Redesigning an Fv around an exposed tryptophan flanked by arginines on FeoA

The awkward thing about this site is that it asks for two kinds of chemistry at once. The target is ferrous iron transport protein A (FeoA) from Clostridiaceae, a small protein associated with bacterial iron uptake. The patch in question centers on W51, a broad aromatic surface that wants to be covered. Around it sit two positive charges, R47 and R67, two acids, D53 and E69, and a tight stretch of small or rigid residues: P54, A56, C63 and A65. An antibody has to bury the tryptophan, answer the charges and still fit the contours. No binding measurements stand behind anything below: the structures and the outcomes alike are computed predictions.

Target sequence: MKNPVLTLDKVPVDNIAKVIKIYSNNLSKQRLLDLGLVEGTLIKVLRKSAWGDPTAYIIRDTCIALRCEEAQNIEVILWD

The parent at the outset was an antibody Fv, and residues are numbered straight along each chain as shown.

Starting VH and VL: VH: QVQLVESGGGVVQPGRSLRLSCASSGFTLSDYHMHWVRQPPGKGLEWVAFISYNGSNKYYSDSVKGRFTISRDNSKNTVYLQMNSLRAEDTALYYCARNDQDEDFIDYWDYWGQGTLVTVSS VL: EIVLTQSPSSLSASVQDRVTITCRASQVIGDYLAWFQQKPGKAPKLLIYAASILHSGVPSRFRGSGSGTDFTLTISSLQPEDFATYYCQQSYEAPATFGGGTKVDIK

In that design, VH H35, W47, F50 and Y59 and VL A94 and A96 all packed against W51. VH Y53 reached D53, R67 and E69, while VL Y32 hydrogen-bonded to R47.

The first mutant combined two substitutions in CDR-H3, VH F105W and VH D107G. F105 had packed on A65, and D107 had only grazed W51. Computed F105W/D107G vs. the parent: negative for binding. The model did not settle on a trustworthy complex, so there were no new contacts to read. A bulkier ring beside small A65 may have been hard to fit, but the loss of the acid could equally be to blame.

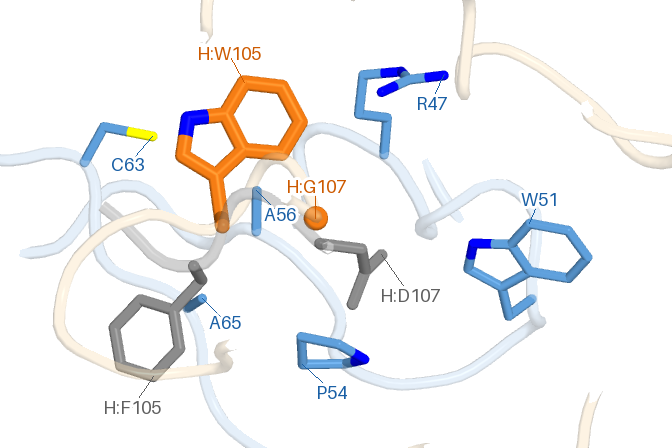
Close-up of VH F105W and D107G (old side chains gray, new ones orange) near target residues R47, W51, P54, A56, C63 and A65 in blue. Dashes in these pictures mark polar contacts in a single prediction; the discussion ignores those that don't recur across predictions.

Next came VH D31S, F50G and Y53F together. D31 had hydrogen-bonded to R67 through its backbone, F50 had packed on W51, and Y53 had hydrogen-bonded to D53 and to the backbone of E69 while packing on R67 and E69. Under this triple substitution, predicted affinity for the target went down, again without a reliable interface. F50G removed an entire aromatic side chain from W51 and Y53F removed a hydroxyl, so lost packing and lost polarity are both plausible causes.

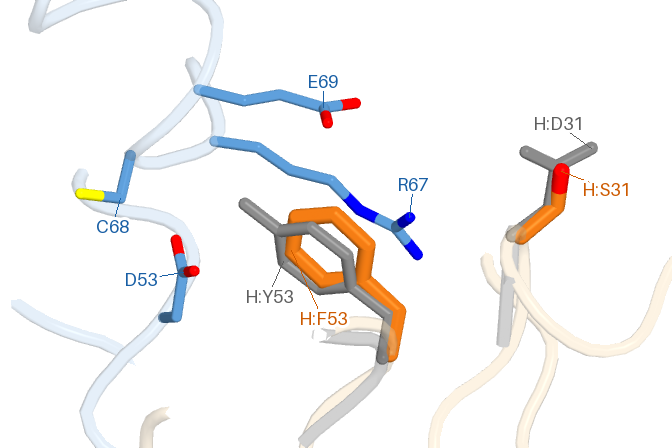
Close-up of VH Y53F and D31S, laid onto the earlier design's pose, near target residues D53, R67, C68 and E69.

The third mutant carried VH Q101L and VL A94W. Q101 had packed on P54, and A94 on W51. Set against the parent, it was predicted to be a weaker binder of the target, and its placement was too uncertain to interpret. One likely problem is size, since tryptophan is far larger than the alanine it replaced, though Q101L also gave up a polar group near R67.

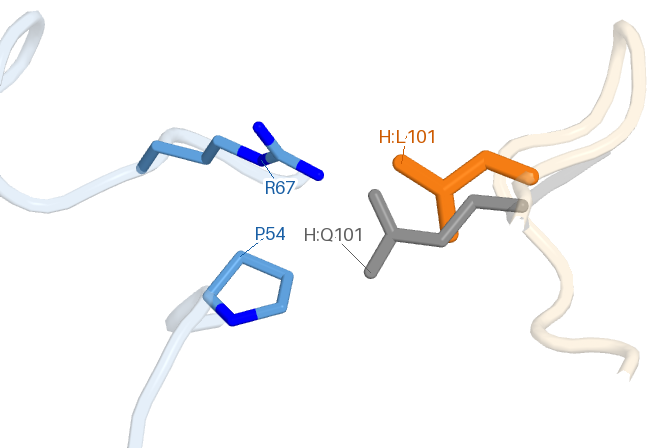
Close-up of VH Q101L, laid onto the earlier design's pose, near target residues P54 and R67.

Then VH Y32N, H35I and Y53H were tried together. Y32 had made slight contact with R67, H35 had packed on W51, and Y53 had its polar and packing contacts with D53, R67 and E69. So here's the deal with this mutant: it was predicted to bind the target about the same, and the parent was kept. H53 still packed on R67 and hydrogen-bonded to E69, whereas I35 had little contact with W51 and N32 had none with the target. VH N54 gained a hydrogen bond to E69 and VL D31 a salt bridge with R47, while VH N57 lost its bond to the W51 backbone. Gains and losses may simply have offset each other.

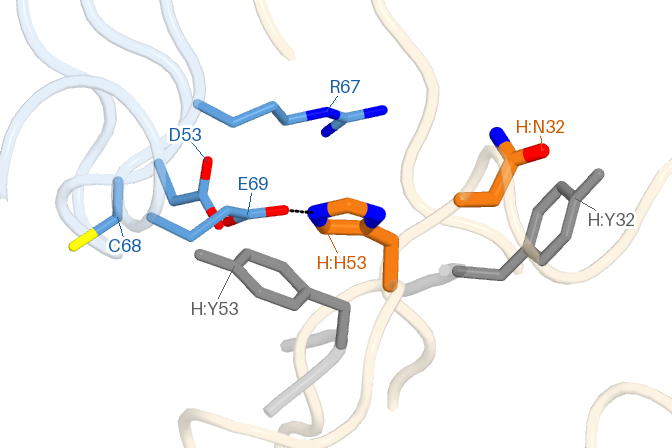
Close-up of VH Y53H and Y32N near target residues D53, R67, C68 and E69.

Position 53 came up again, with VH Y53P alongside VL Y92L. Y53 had the same contacts as before, and Y92 sat at the edge of R47 and A50. Computed Y53P/Y92L vs. the parent: negative for binding, with no dependable interface. Proline cannot replace tyrosine's ring or hydroxyl, which probably hurt, but Y92L was not tested separately.

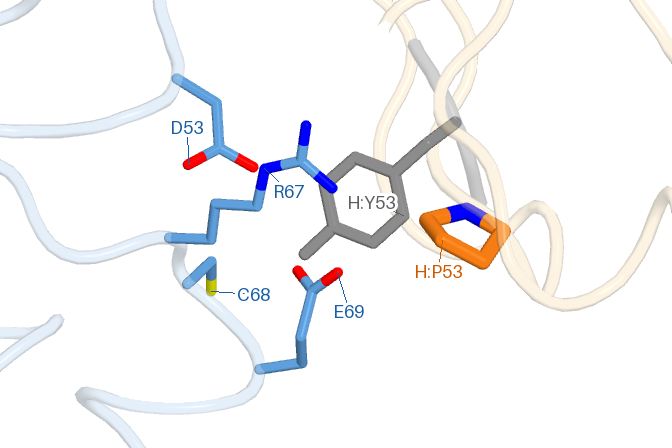
Close-up of VH Y53P near target residues D53, R67, C68 and E69.

VH F50I and D107N followed. F50 had packed on W51, and D107 had skirted the same residue. Under this pair, predicted affinity went down, and the model gave no firm contacts. Isoleucine keeps the grease but loses the flat ring, and asparagine loses the charge; either could matter.

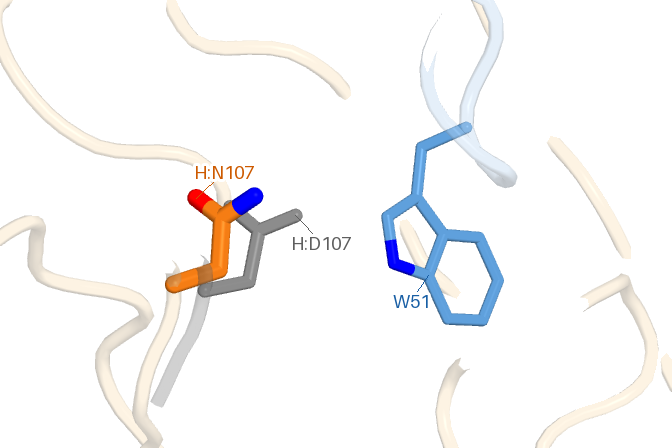
Close-up of VH D107N, laid onto the earlier design's pose, near target residue W51.

The next mutant joined VH Q101E and D104T with VL S91D. Q101 had packed on P54, D104 had touched nothing consistently, and S91 had brushed A50. Set against the parent, this mutant was predicted to be a stronger binder, so all three substitutions were carried forward. E101 kept its packing on P54 and added a salt bridge with R67, D91 packed on W51, and VH F105 now packed on R47. T104 still had no lasting contact. The new acid opposite R67 is the most readable reason, though the three were not separated.

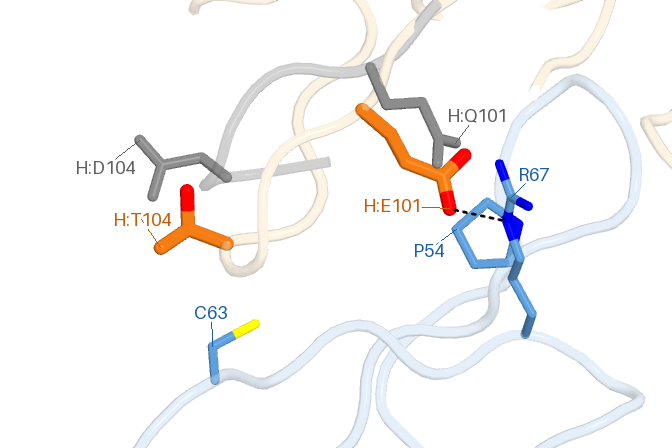
Close-up of VH Q101E and D104T near target residues P54, C63 and R67.

On this new parent, VH H35M was paired with VL A94F. Both old residues had packed on W51. So here's the deal with H35M/A94F: it was predicted to bind the target far worse, with no credible complex. Two larger or longer side chains facing W51 at once may have crowded it.

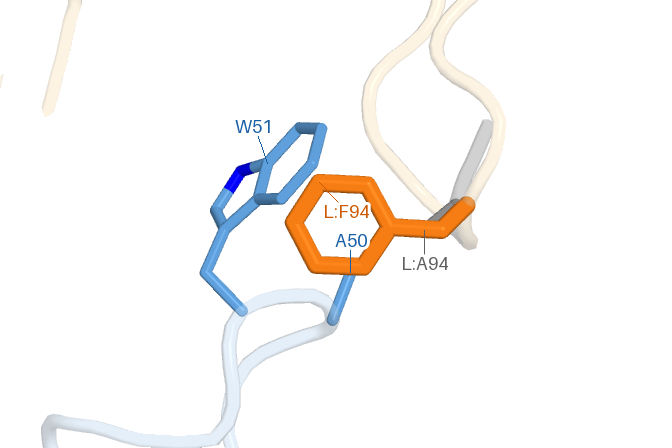
Close-up of VL A94F, laid onto the earlier design's pose, near target residues A50 and W51.

VH Y53M and VL Y92F came next. In this parent Y53 packed on R67 and E69, while Y92 packed on R47 and hydrogen-bonded to it through its backbone. Computed Y53M/Y92F vs. the parent: strongly negative for binding, with no interpretable pose. Methionine has neither an aromatic ring nor a hydroxyl to offer R67 and E69, a reasonable suspect, though Y92F clouds the picture.

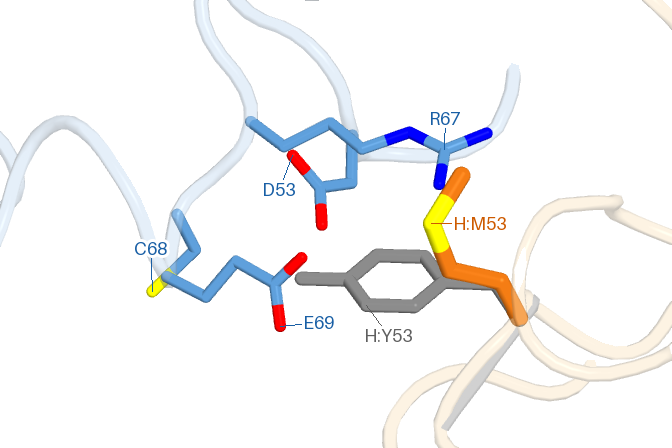
Close-up of VH Y53M, laid onto the earlier design's pose, near target residues D53, R67, C68 and E69.

Two CDR-L1 substitutions followed, VL G30E and Y32D. G30 had no steady contact, and Y32 only skimmed R47. Under G30E/Y32D, predicted affinity went up, and both became part of the parent. D32 formed a salt bridge with R47, E30 came near the same arginine, and VH E103 formed a salt bridge with the target's R31. That came at a price: VH H33 lost its bond to the D53 backbone, and VL Y92 lost its contacts with R47. Added negative charge near R47 probably outweighed those losses.

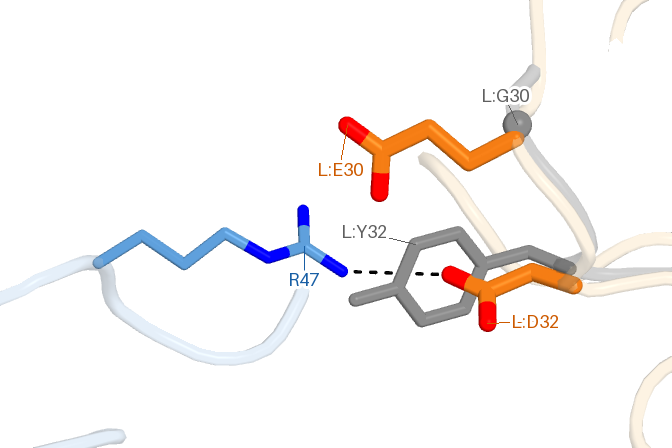
Close-up of VL Y32D and G30E near target residue R47.

Then came VH F105G with VL A94V. F105 by now packed on R47, K48, S49, P54, T55, A56 and A65, and A94 packed on W51. Set against the parent, this mutant was predicted to be a stronger binder, and both substitutions were kept. G105 barely reached P54 and A65, but V94 packed on A50 and W51, T104 packed on C63, D107 hydrogen-bonded to S49, and H33 regained its D53 backbone bond. The E103–R31 salt bridge disappeared. Removing the bulky ring may have let the neighboring loop residues sit closer.

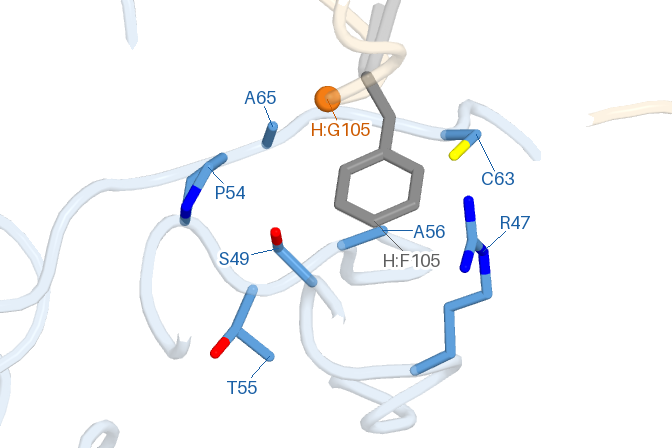
Close-up of VH F105G near target residues R47, S49, P54, T55, A56, C63 and A65.

VH I106R and VL D31L were next. Neither old residue had a steady contact. So here's the deal with I106R/D31L: it was predicted to bind the target better, and both were carried forward. The contacts don't explain this well. R106 packed on R47 despite the matching positive charges, L31 touched nothing consistently, and the one other gain was D107 packing on W51.

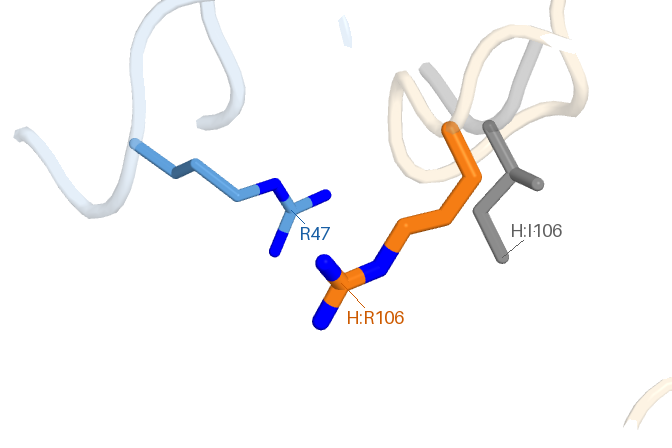
Close-up of VH I106R near target residue R47.

VH F50L and Y59D then tested the W51 contact again; both old residues had packed on it. Computed F50L/Y59D vs. the parent: flat for binding, so neither was adopted. L50 still packed on W51, while D59 made only marginal contact. VH Y53 gained a hydrogen bond to D53, and VL D91 lost its bond to W51. The retained leucine packing and the Y53 gain may have covered the losses.

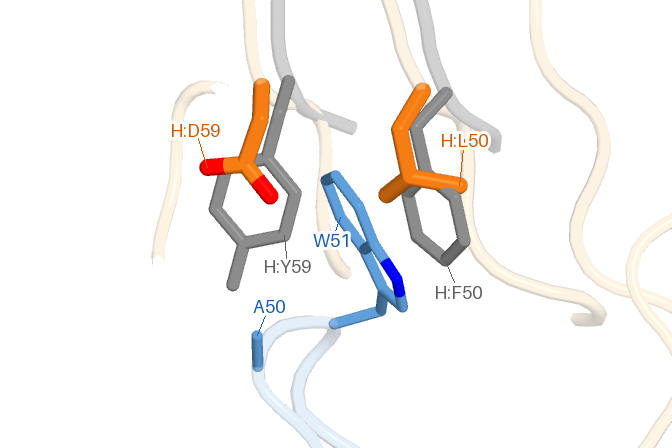
Close-up of VH F50L and Y59D near target residues A50 and W51.

VH E101D and G105L were tried together. E101 had packed on P54 and paired with R67, and G105 had lain lightly against R47, P54 and A65. Under this pair, predicted affinity dropped sharply. That is instructive, because D101 kept both the packing and the salt bridge, and L105 packed on R47, S49, P54 and A65. Yet T104 lost its contacts with R47 and C63, and H33 lost the D53 backbone bond. Bulk at 105 may have displaced its neighbors.

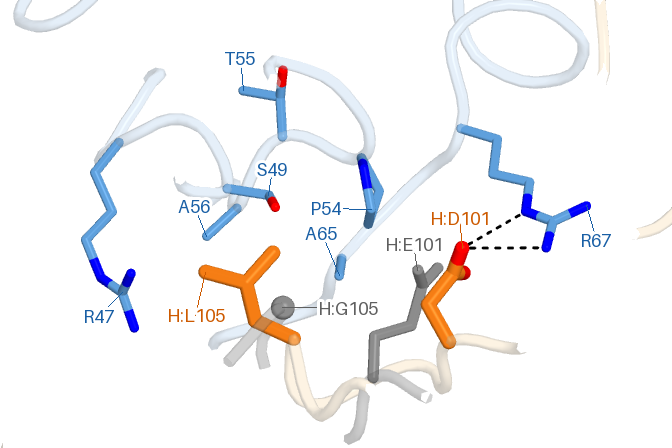
Close-up of VH G105L and E101D near target residues R47, S49, P54, T55, A56, A65 and R67.

VH E101Q came with VL A96M. E101 had its P54 and R67 contacts, and A96 packed on W51. Set against the parent, this mutant was predicted to be a far weaker binder. Q101 still packed on P54 but had only a neutral hydrogen bond to R67. M96 still packed on W51, while VH D107 and VL D91 both lost their contacts there. The missing charge and the longer side chain are both candidates.

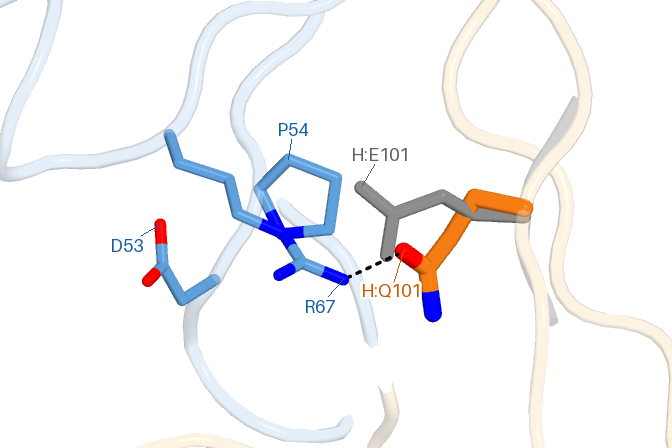
Close-up of VH E101Q near target residues D53, P54 and R67.

VH H33Y and H35L followed. H33 had hydrogen-bonded to the D53 backbone, and H35 had packed on W51. So here's the deal with H33Y/H35L: it was predicted to bind the target worse. Y33 kept the bond and added packing on D53 and R67, L35 still packed on W51, and Y59 gained a bond to the W51 backbone. Only VL D91's bond to W51 was lost, which hardly seems enough to account for the drop.

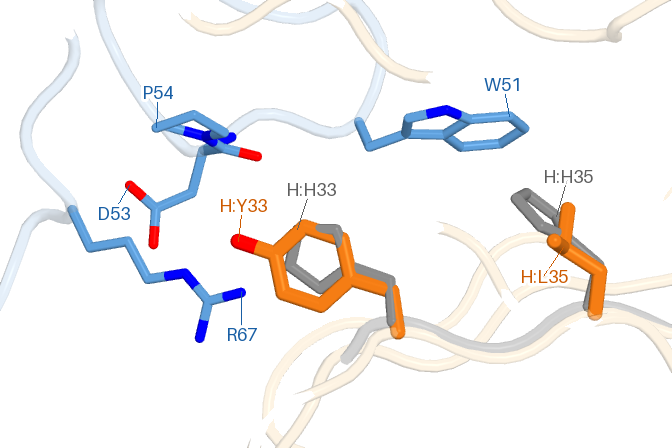
Close-up of VH H33Y and H35L near target residues W51, D53, P54 and R67.

Another mutant combined VH D102M and R106Q with VL V94I. D102 had brushed A65, R106 had packed on R47, and V94 had packed on W51. Computed against the parent, it was negative for binding. I94 packed on A50 and W51, but Q106 barely met R47 and M102 touched nothing steadily. Weaker contact at R47 is one possible reason.

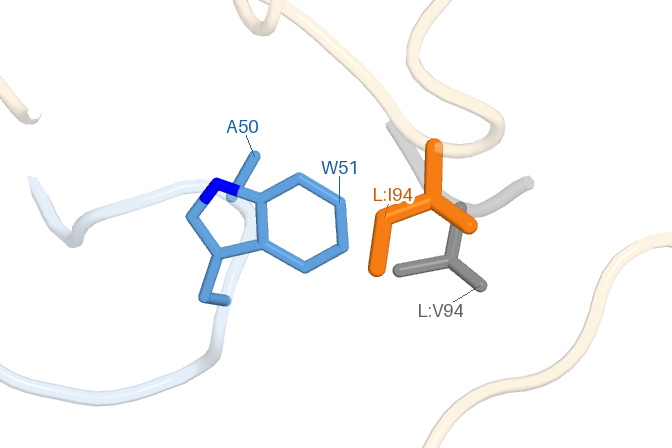
Close-up of VL V94I near target residues A50 and W51.

That left the I106R/D31L mutant as the overall best, predicted to bind far better than the starting design. It carries VH Q101E, D104T, F105G and I106R, and VL G30E, D31L, Y32D, S91D and A94V.

Final VH and VL: VH: QVQLVESGGGVVQPGRSLRLSCASSGFTLSDYHMHWVRQPPGKGLEWVAFISYNGSNKYYSDSVKGRFTISRDNSKNTVYLQMNSLRAEDTALYYCARNDEDETGRDYWDYWGQGTLVTVSS VL: EIVLTQSPSSLSASVQDRVTITCRASQVIELDLAWFQQKPGKAPKLLIYAASILHSGVPSRFRGSGSGTDFTLTISSLQPEDFATYYCQQDYEVPATFGGGTKVDIK

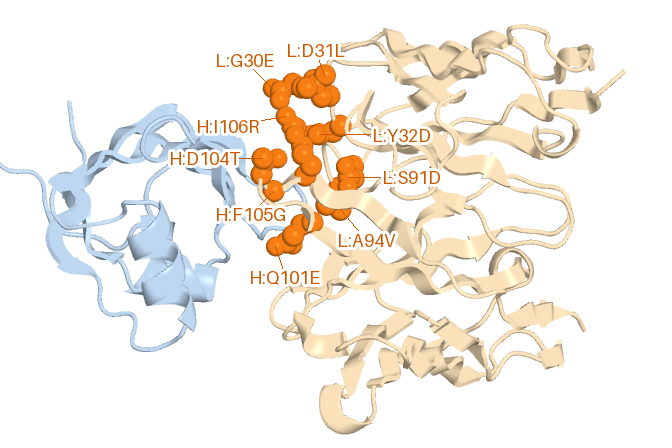
The whole final complex, with the target in pale blue, the binder in pale orange and the side chains that differ from the start as orange spheres.

So what does this target want from a binder? The predictions favor a snug hydrophobic cover over W51, built from VH H35, W47, F50 and Y59 and VL V94 and A96. At VH 50, glycine and isoleucine appeared in weaker mutants and leucine in one that held even, so a large hydrophobic side chain looks sensible. At VL 94, valine appeared in a gain, while tryptophan, phenylalanine and isoleucine all appeared in losses; modest size seems safest.

Around that core, they favor acids facing the arginines: VH E101 toward R67, and VL D32 toward R47. VH 53 should keep a ring with a polar group, since tyrosine served well and histidine held even, while phenylalanine, proline and methionine came with losses. VH 105 should stay small: glycine came with a gain, tryptophan and leucine with losses. VH D107 is worth keeping too, as it reaches S49 and W51.

The main things to avoid are bulk at VH 105 or VL 94 and loss of the charge at VH 101. Most of these substitutions traveled in groups, so treat each lesson as a lead rather than a proven rule. VH R106 deserves particular caution, because its place beside R47 goes against simple charge logic.